# A minibinder against Fodinicurvata diaminobutyrate acetyltransferase

The binder covers two neighbouring features on the surface of diaminobutyrate acetyltransferase from Fodinicurvata. One is a glycine-rich loop running from a strand into the start of a helix, and the other is the exposed face of a second helix. The binding outcomes described here are estimates from computed structures, and neither the structures nor the outcomes come from experiment.

Target sequence: MAESNGTKDQASDGLTLRAATSEDGSDVWQLIRESGPLDENSMYCNTLQCDHFGETCVIAELEGQIVGWVSAFILPNAPDTLFIWQVAVDSKARGMGVARRMLEHLLARDVCADIKRLQTTITADNEASWALFNSFADHMDATLEREPHYKRDTHFEGRHATEYMVTISEIEASEARKTATEDGKAKVAP

Starting binder, 65 residues: QKIRLYKFGNNIYDEDGHEVGNVKDREKIISFLRENPDYIEDVIEFLLEIGEEELAEEVIREFLQ

The two are predicted to dock like this:
Amino acid sequence: MAESNGTKDQASDGLTLRAATSEDGSDVWQLIRESGPLDENSMYCNTLQCDHFGETCVIAELEGQIVGWVSAFILPNAPDTLFIWQVAVDSKARGMGVARRMLEHLLARDVCADIKRLQTTITADNEASWALFNSFADHMDATLEREPHYKRDTHFEGRHATEYMVTISEIEASEARKTATEDGKAKVAP
Amino acid sequence: QKIRLYKFGNNIYDEDGHEVGNVKDREKIISFLRENPDYIEDVIEFLLEIGEEELAEEVIREFLQ
């Protein structure tokens, strides 16, 4: 019986965005399995993420069905940095900008008020993730940098490809622009 | 609805990271566009932008003629 007046403007396409709860773990797990060859977590792991990190996770829904997932947390030793662990978008929701909208929604939350950069790790051959995060950086007019971080031999004993740390910076400039637009009428100080 | 596209290697992706096609496999592009007609004009524009003129002409011929 929740009132969704703001989502009715988005309801021209019907997408809604929310934080995760422990009840979302199985649906998230299923979405990841259906999204192709991503690193799978157990359903239990997804449930723990939804329960304990729910305020920094995003569930996207279309007509009551999950179509998008962001798993993220704020780095304990770098509290201005939001680390994105997983992003998945159901192909049935393609063309709706779901990944971009989930990340923007997340960054707009009160818990993210002090975030200045976004980080994630991507293997060199994961072209889908490179496209997603480069697109997001372009949309935010932000700088994307990459460097080797978790290395195949040193960290993974040859069992997993090197993960590049991807850093998207200058998010404050984009948030300031978004805030000015959301005020509807920016107060000019003469 | 403007859909942004990206090329990595031979593969084409949308902004959610979903594969749209491959510049060395024209049938993959055609098959995708049959299922996703809203992408047709964006794919044509993107192919022209990246210099794949013959492939863009093939898509035009298949869907806009």

The target's loop runs from V89 through R94, G95 and G97 to the helix bearing V98, A99 and R100. Its second helix spans E127 to H139 at this site. In the starting design, binder strand residues Y6, F8, N11 and Y13 lie along that second helix. The binder loop carrying E15, D16 and H18 meets target V89 and the first helix, while binder I3, F32, N36 and Y39 gather around target R94 and G95.

Mutations always refer to the binder. Each variant is made from, and compared with, the current lead, which at first is the starting design.

## Around the target's glycine-rich loop

Y6Q/E15Q replaces a strand tyrosine that rests against target S135 and a loop glutamate that forms a salt bridge with target R100. Predicted affinity is lower, and the variant cannot be placed reliably on the target. Glutamine offers neither the ring's flat surface nor the glutamate's charge, so either mutation could be responsible.

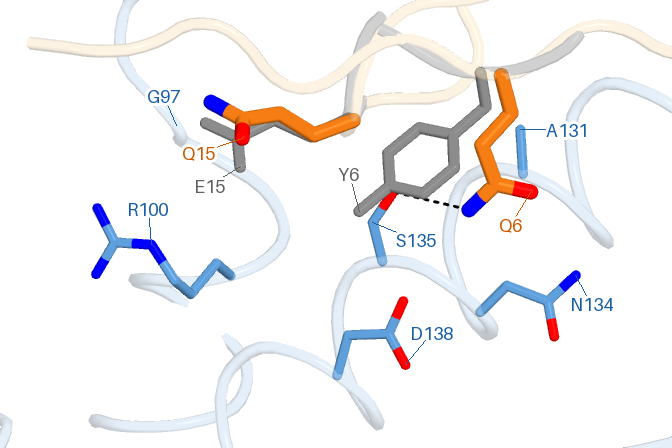
Y6Q/E15Q near target R100, A131 and S135, with old side chains in gray, new ones in orange and target residues in blue. Only one of the repeated predictions is pictured each time, with dashes for its possible hydrogen bonds; some don't hold up in repeat predictions, and the text doesn't count them.

D16I changes the loop aspartate that lies against target V89 and hydrogen-bonds to the backbone of V98 and A99. The result is a large predicted loss, with no dependable binding arrangement. The first turn of a helix exposes backbone NH groups and carries a partial positive charge, which suits a carboxylate. Isoleucine probably covers these groups without satisfying them.

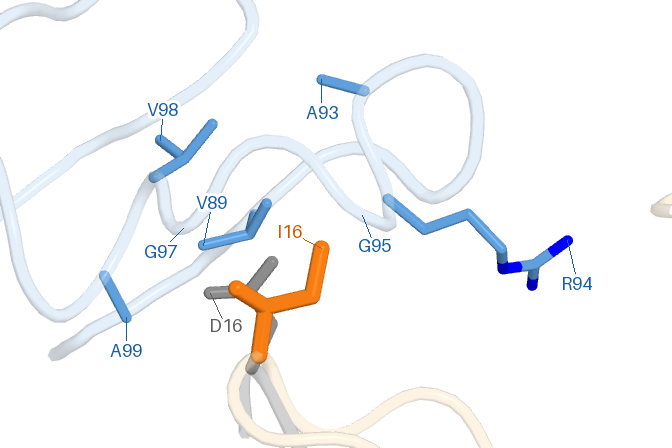
D16I laid onto the earlier design's pose, beside target V89, V98 and A99.

R4Y alters a loop residue near the binder's N terminus, where arginine only grazes target D138. This variant comes out ahead in the prediction and becomes the current lead. The tyrosine makes no consistent contact with the target in this model, so the contacts do not explain the gain.

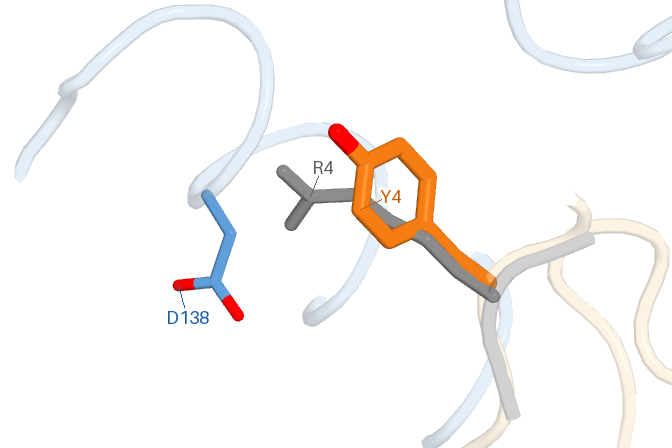
R4Y shown with target D138.

D16M puts a flexible, uncharged side chain in place of the aspartate that engages the backbone of target V98 and A99. Predicted binding is much weaker, and the model gives no trustworthy placement. Methionine lacks isoleucine's branching yet fares similarly, which points to the missing carboxylate more than to one awkward shape.

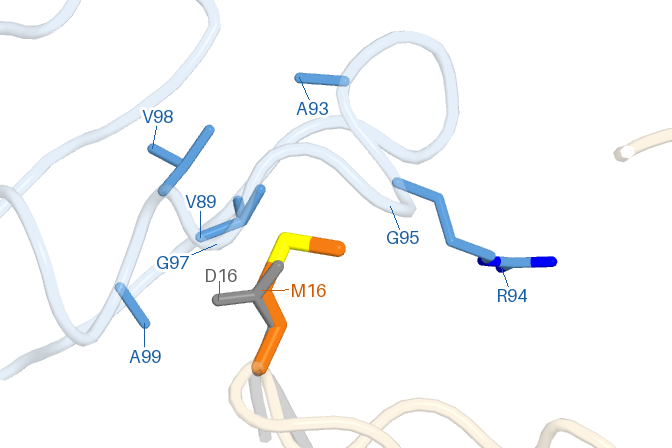
D16M among target V89, R94, V98 and A99.

E19L/D38N removes two acidic side chains: loop residue E19, which brushes target R94, and D38 in the binder's second helix, which has no persistent target contact. The pair is predicted to be beneficial, and both mutations join R4Y in the current lead. L19 makes no lasting contact, and N38 just reaches R94. Elsewhere, binder E15 now lies against target R100 in addition to pairing with its charge, while binder H18 loses contact with target S91. These small shifts offer no clear explanation, and neither mutation can be credited separately.

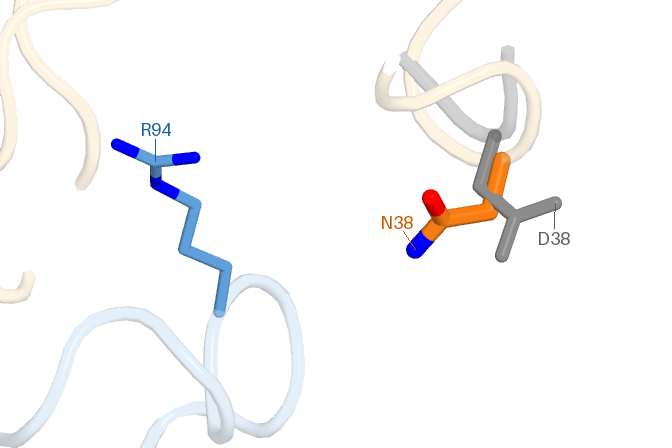
D38N shown with target R94.

D16W introduces the largest side chain where aspartate meets target V89 and the V98 and A99 backbone. It falls far behind in the prediction, with no convincing bound arrangement. Three differently shaped hydrophobic residues have now given the same result, suggesting that extra nonpolar surface cannot replace a compact hydrogen-bond acceptor here.

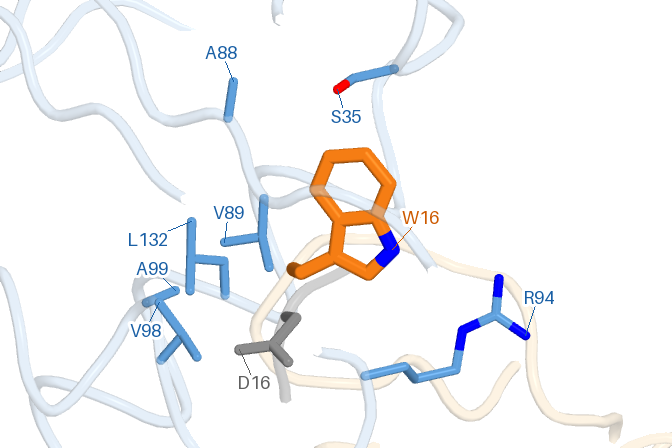
D16W surrounded by target residues including V89, V98, A99 and L132.

## Between the loop and the helix face

F8Y/E15P adds a hydroxyl to the strand phenylalanine that touches target E127 and W130. It also replaces the glutamate that lies along target G97 and R100 and bridges to the arginine. Predicted affinity is lower. Y8 keeps the old contacts, adds target A131 and hydrogen-bonds to N134, while binder Y6 gains contact with target S135 and a hydrogen bond to D138. P15, however, only skims target A99, L132 and S135. The lost salt bridge, perhaps together with proline's constraint on the loop, likely outweighs the additions, although neither mutation is isolated.

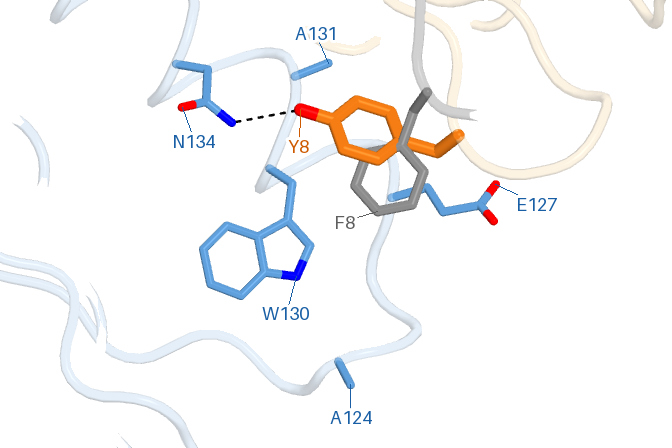
F8Y beside target E127, W130, A131 and N134.

D14H changes an aspartate in the binder's second strand that makes only glancing contact with target R94, G95 and A131. The predicted loss is large, and the binder has no well-defined position on the target. So little direct contact does not account for this. The aspartate may help shape the adjoining turn that presents E15 and D16, or its charge may complement the nearby target arginine.

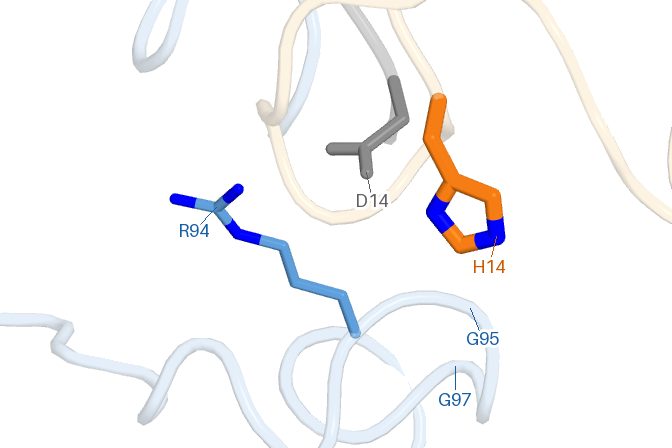
D14H next to target R94, G95 and G97.

I3L/D14N makes two conservative substitutions, at the loop isoleucine resting on target G95 and at the same lightly contacting aspartate. Predicted binding is far weaker. L3 still meets G95, and N14 grazes the same residues as D14 did. Elsewhere, binder E15 loses its close packing with target R100, and binder Y39 loses contact with target R94. Asparagine keeps aspartate's size, so the charge at position 14 may help hold the surrounding interface in place, but I3L could also contribute.

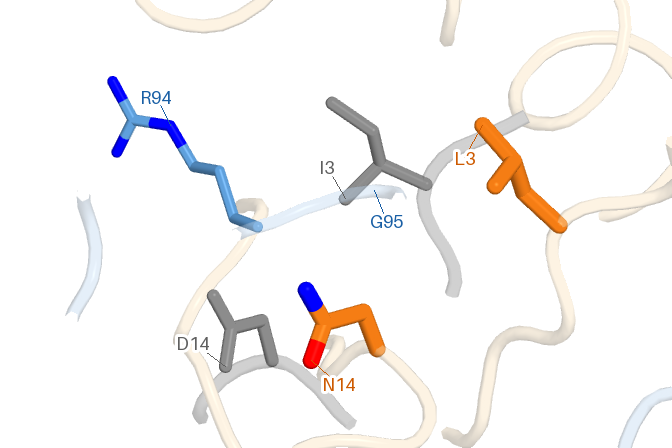
I3L/D14N shown with target R94 and G95.

E15N/H18F replaces the glutamate paired with target R100 and the loop histidine that touches target V89 and R94 and hydrogen-bonds to the V89 backbone. The combination is predicted to be deleterious. F18 gives up that hydrogen bond but lies against V89, S91 and R94, and binder D16 gains contact with target G97. The shorter, neutral N15 has only marginal contact with R100 and its surroundings. Losing the salt bridge is a plausible cause, in keeping with the earlier variants at position 15.

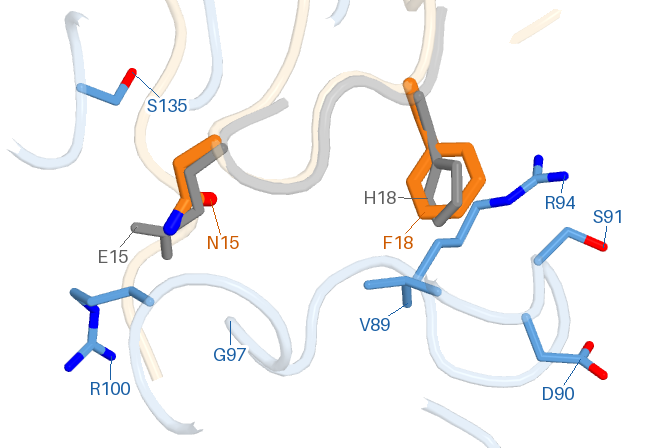
E15N/H18F with target V89, S91, R94 and R100.

D14M puts a longer, nonpolar residue in place of the aspartate at the fringe of target R94, G95 and A131. Predicted affinity drops sharply, and no reliable complex emerges. Together with the histidine and asparagine variants, this suggests that position 14 needs a short acidic side chain, even though its direct contacts do not show why.

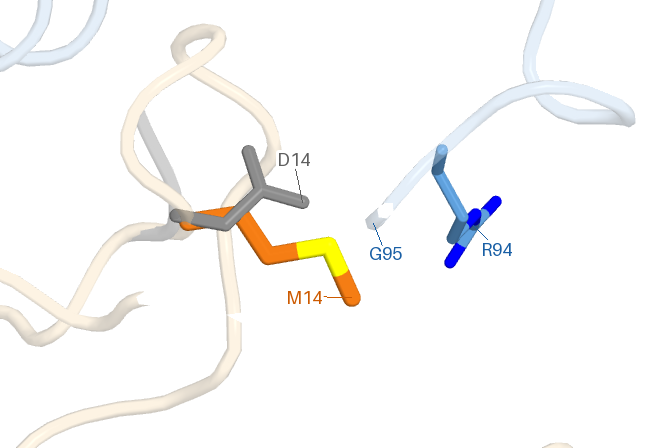
D14M beside target R94 and G95.

E15L changes only the glutamate that runs along target G97 and forms the salt bridge with R100. It is predicted to be strongly deleterious, and the binder's placement becomes uncertain. This variant isolates position 15. Leucine could in principle lie against the arginine's aliphatic stem, but it cannot pair with the charged tip, and that pairing appears to be the important part.

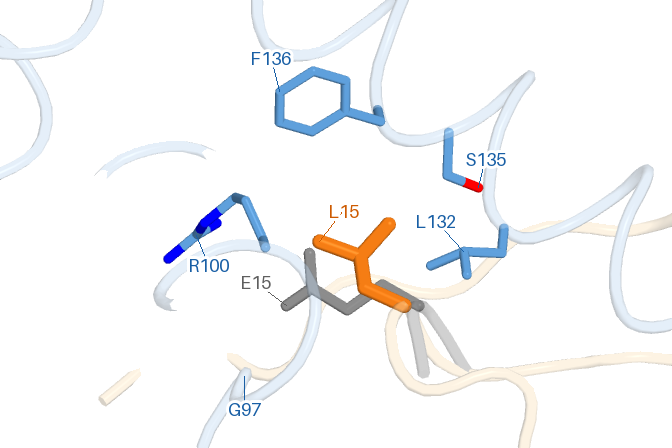
E15L near target G97, R100, L132 and S135.

## Along the helix face and beside V89

N11H/E15L combines the same replacement of target R100's partner with a change to the strand asparagine that hydrogen-bonds to target E127. The variant comes out far behind in the prediction and lacks a credible bound position. E15L causes a large predicted loss by itself, so this shows only that histidine at position 11 does not rescue it.

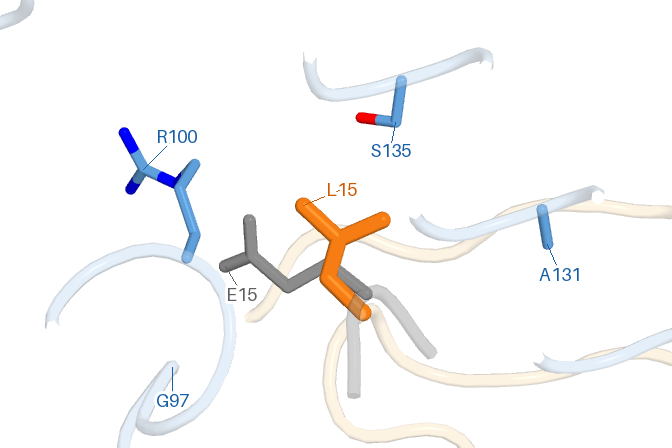
E15L with target G97, R100, A131 and S135.

Y4F/Y13E removes the hydroxyl from a tyrosine that, in the current lead, lightly touches target R100. It also replaces the strand tyrosine that covers target E127, A128 and A131 and hydrogen-bonds to E127. Predicted binding is much weaker, and the model cannot settle on a placement. Y13E is the likelier cause, since it takes a ring off two small alanines and brings a negative charge toward E127. The effect of Y4F alone is unknown.

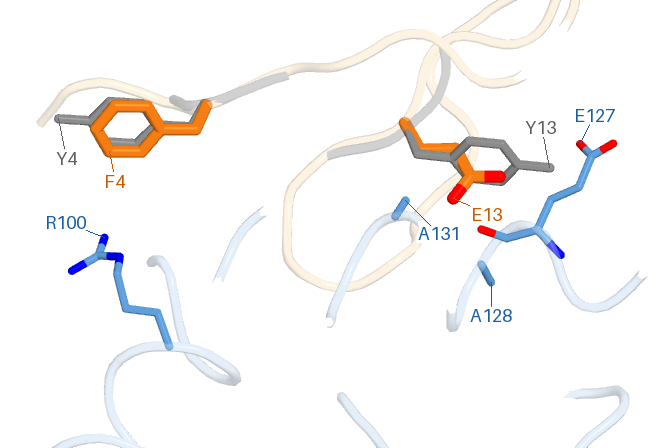
Y4F/Y13E laid onto the earlier design's pose, with target R100, E127, A128 and A131.

F8V/H18F shrinks the phenylalanine that touches target E127 and W130, and replaces the histidine that meets target R94 and bonds to the V89 backbone. This is a predicted gain, and both mutations enter the current lead. V8 contacts E127 and A131, while F18 spreads across V89, S91 and R94. Binder D16 gains contact with target G97, and binder N36 regains a hydrogen bond to target R94.

The phenyl ring may suit the valine and the arginine's stem well enough to offset the lost backbone bond. H18F also appeared in a variant that fell behind, where the accompanying E15N may have masked a benefit. Still, F8V could supply some or all of the gain here.

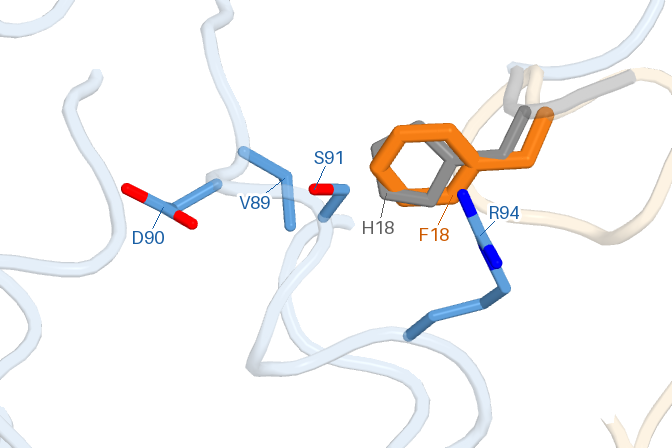
H18F beside target V89, D90, S91 and R94.

Y13D/E15L replaces both the tyrosine over target E127, A128 and A131 and the glutamate paired with target R100. Predicted affinity is far lower, with no dependable pose for the complex. Aspartate probably suits the neighbourhood of E127 as poorly as glutamate does, but E15L alone could account for the result.

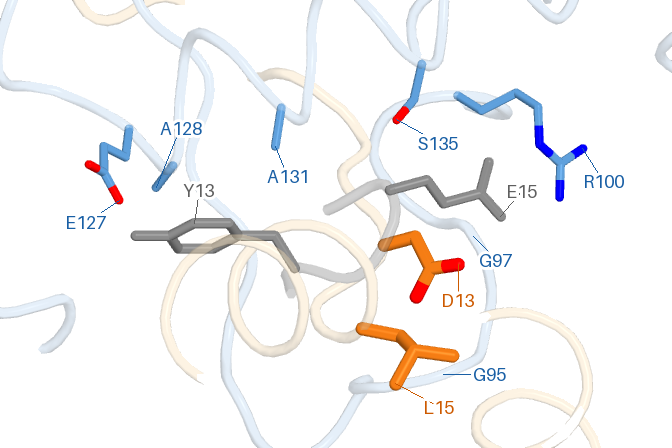
Y13D/E15L laid onto the earlier design's pose, with target R100, E127, A128 and A131.

Y4D/F18D puts acids in place of two aromatic residues: Y4, which now rests against target H139, and F18, which covers target V89, S91 and R94. The predicted loss is large. D4 only brushes target S135 and H139, and D18 trades the ring's contacts for a salt bridge with R94. Binder D16 gains contact with target A99, but binder N36 loses its hydrogen bond to R94. The new charge pair apparently cannot make up for the aromatic surface removed, though the cost cannot be divided between the two positions.

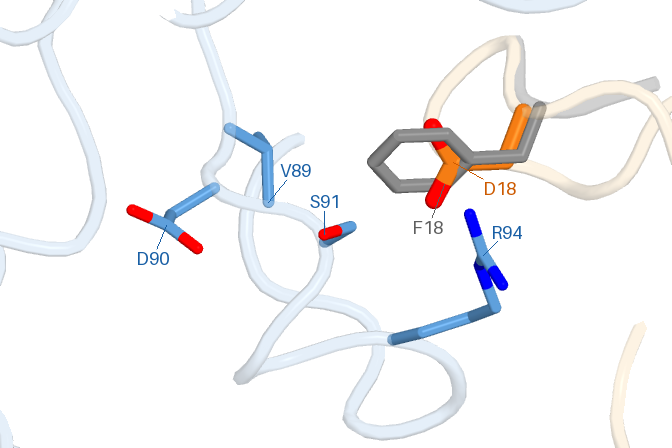
F18D beside target V89, D90, S91 and R94.

## The assembled interface

The best design overall is R4Y/F8V/H18F/E19L/D38N. Its predicted binding is much stronger than that of the starting design, and its interface is modelled with confidence. Binder Y6 lies against target A131 and N134 in this model and hydrogen-bonds to N134.

Final sequence: QKIYLYKVGNNIYDEDGFLVGNVKDREKIISFLRENPNYIEDVIEFLLEIGEEELAEEVIREFLQ

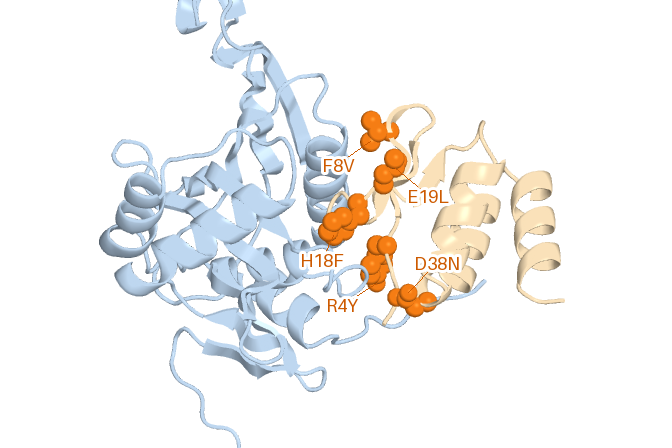
The final complex, with the target in pale blue, the binder in pale orange and side chains that differ from the start as orange spheres.

## What this target wants from a binder

The predictions most clearly favor keeping three consecutive acidic residues in the binder. D16 meets the backbone of target V98 and A99, E15 pairs with target R100, and D14 seems to play a supporting role despite little direct contact. Each has a single mutation that causes a large predicted loss, and every variant that changes any of them falls behind.

Along the target's second helix, the favored design has a tyrosine at position 13 to cover A128 and A131, with Y13 and N11 hydrogen-bonding to target E127. Valine is enough at position 8, while Y6 and Y4 continue the contact to target N134 and H139. Beside the target's loop, it has phenylalanine at position 18 over V89, S91 and R94. Apart from R4Y, the evidence for these choices comes from paired mutations. Binder F32, N36 and Y39 surround target R94, and I3 and Y39 meet G95, but none of these is varied alone.

The predictions argue against hydrophobic replacements at binder positions 14 to 16 and, less directly, against acids at positions 4, 13 and 18. They also caution against judging a mutation by one new hydrogen bond or salt bridge, since variants that gain these can still fall behind when they give up an existing charge pair or a well-placed ring.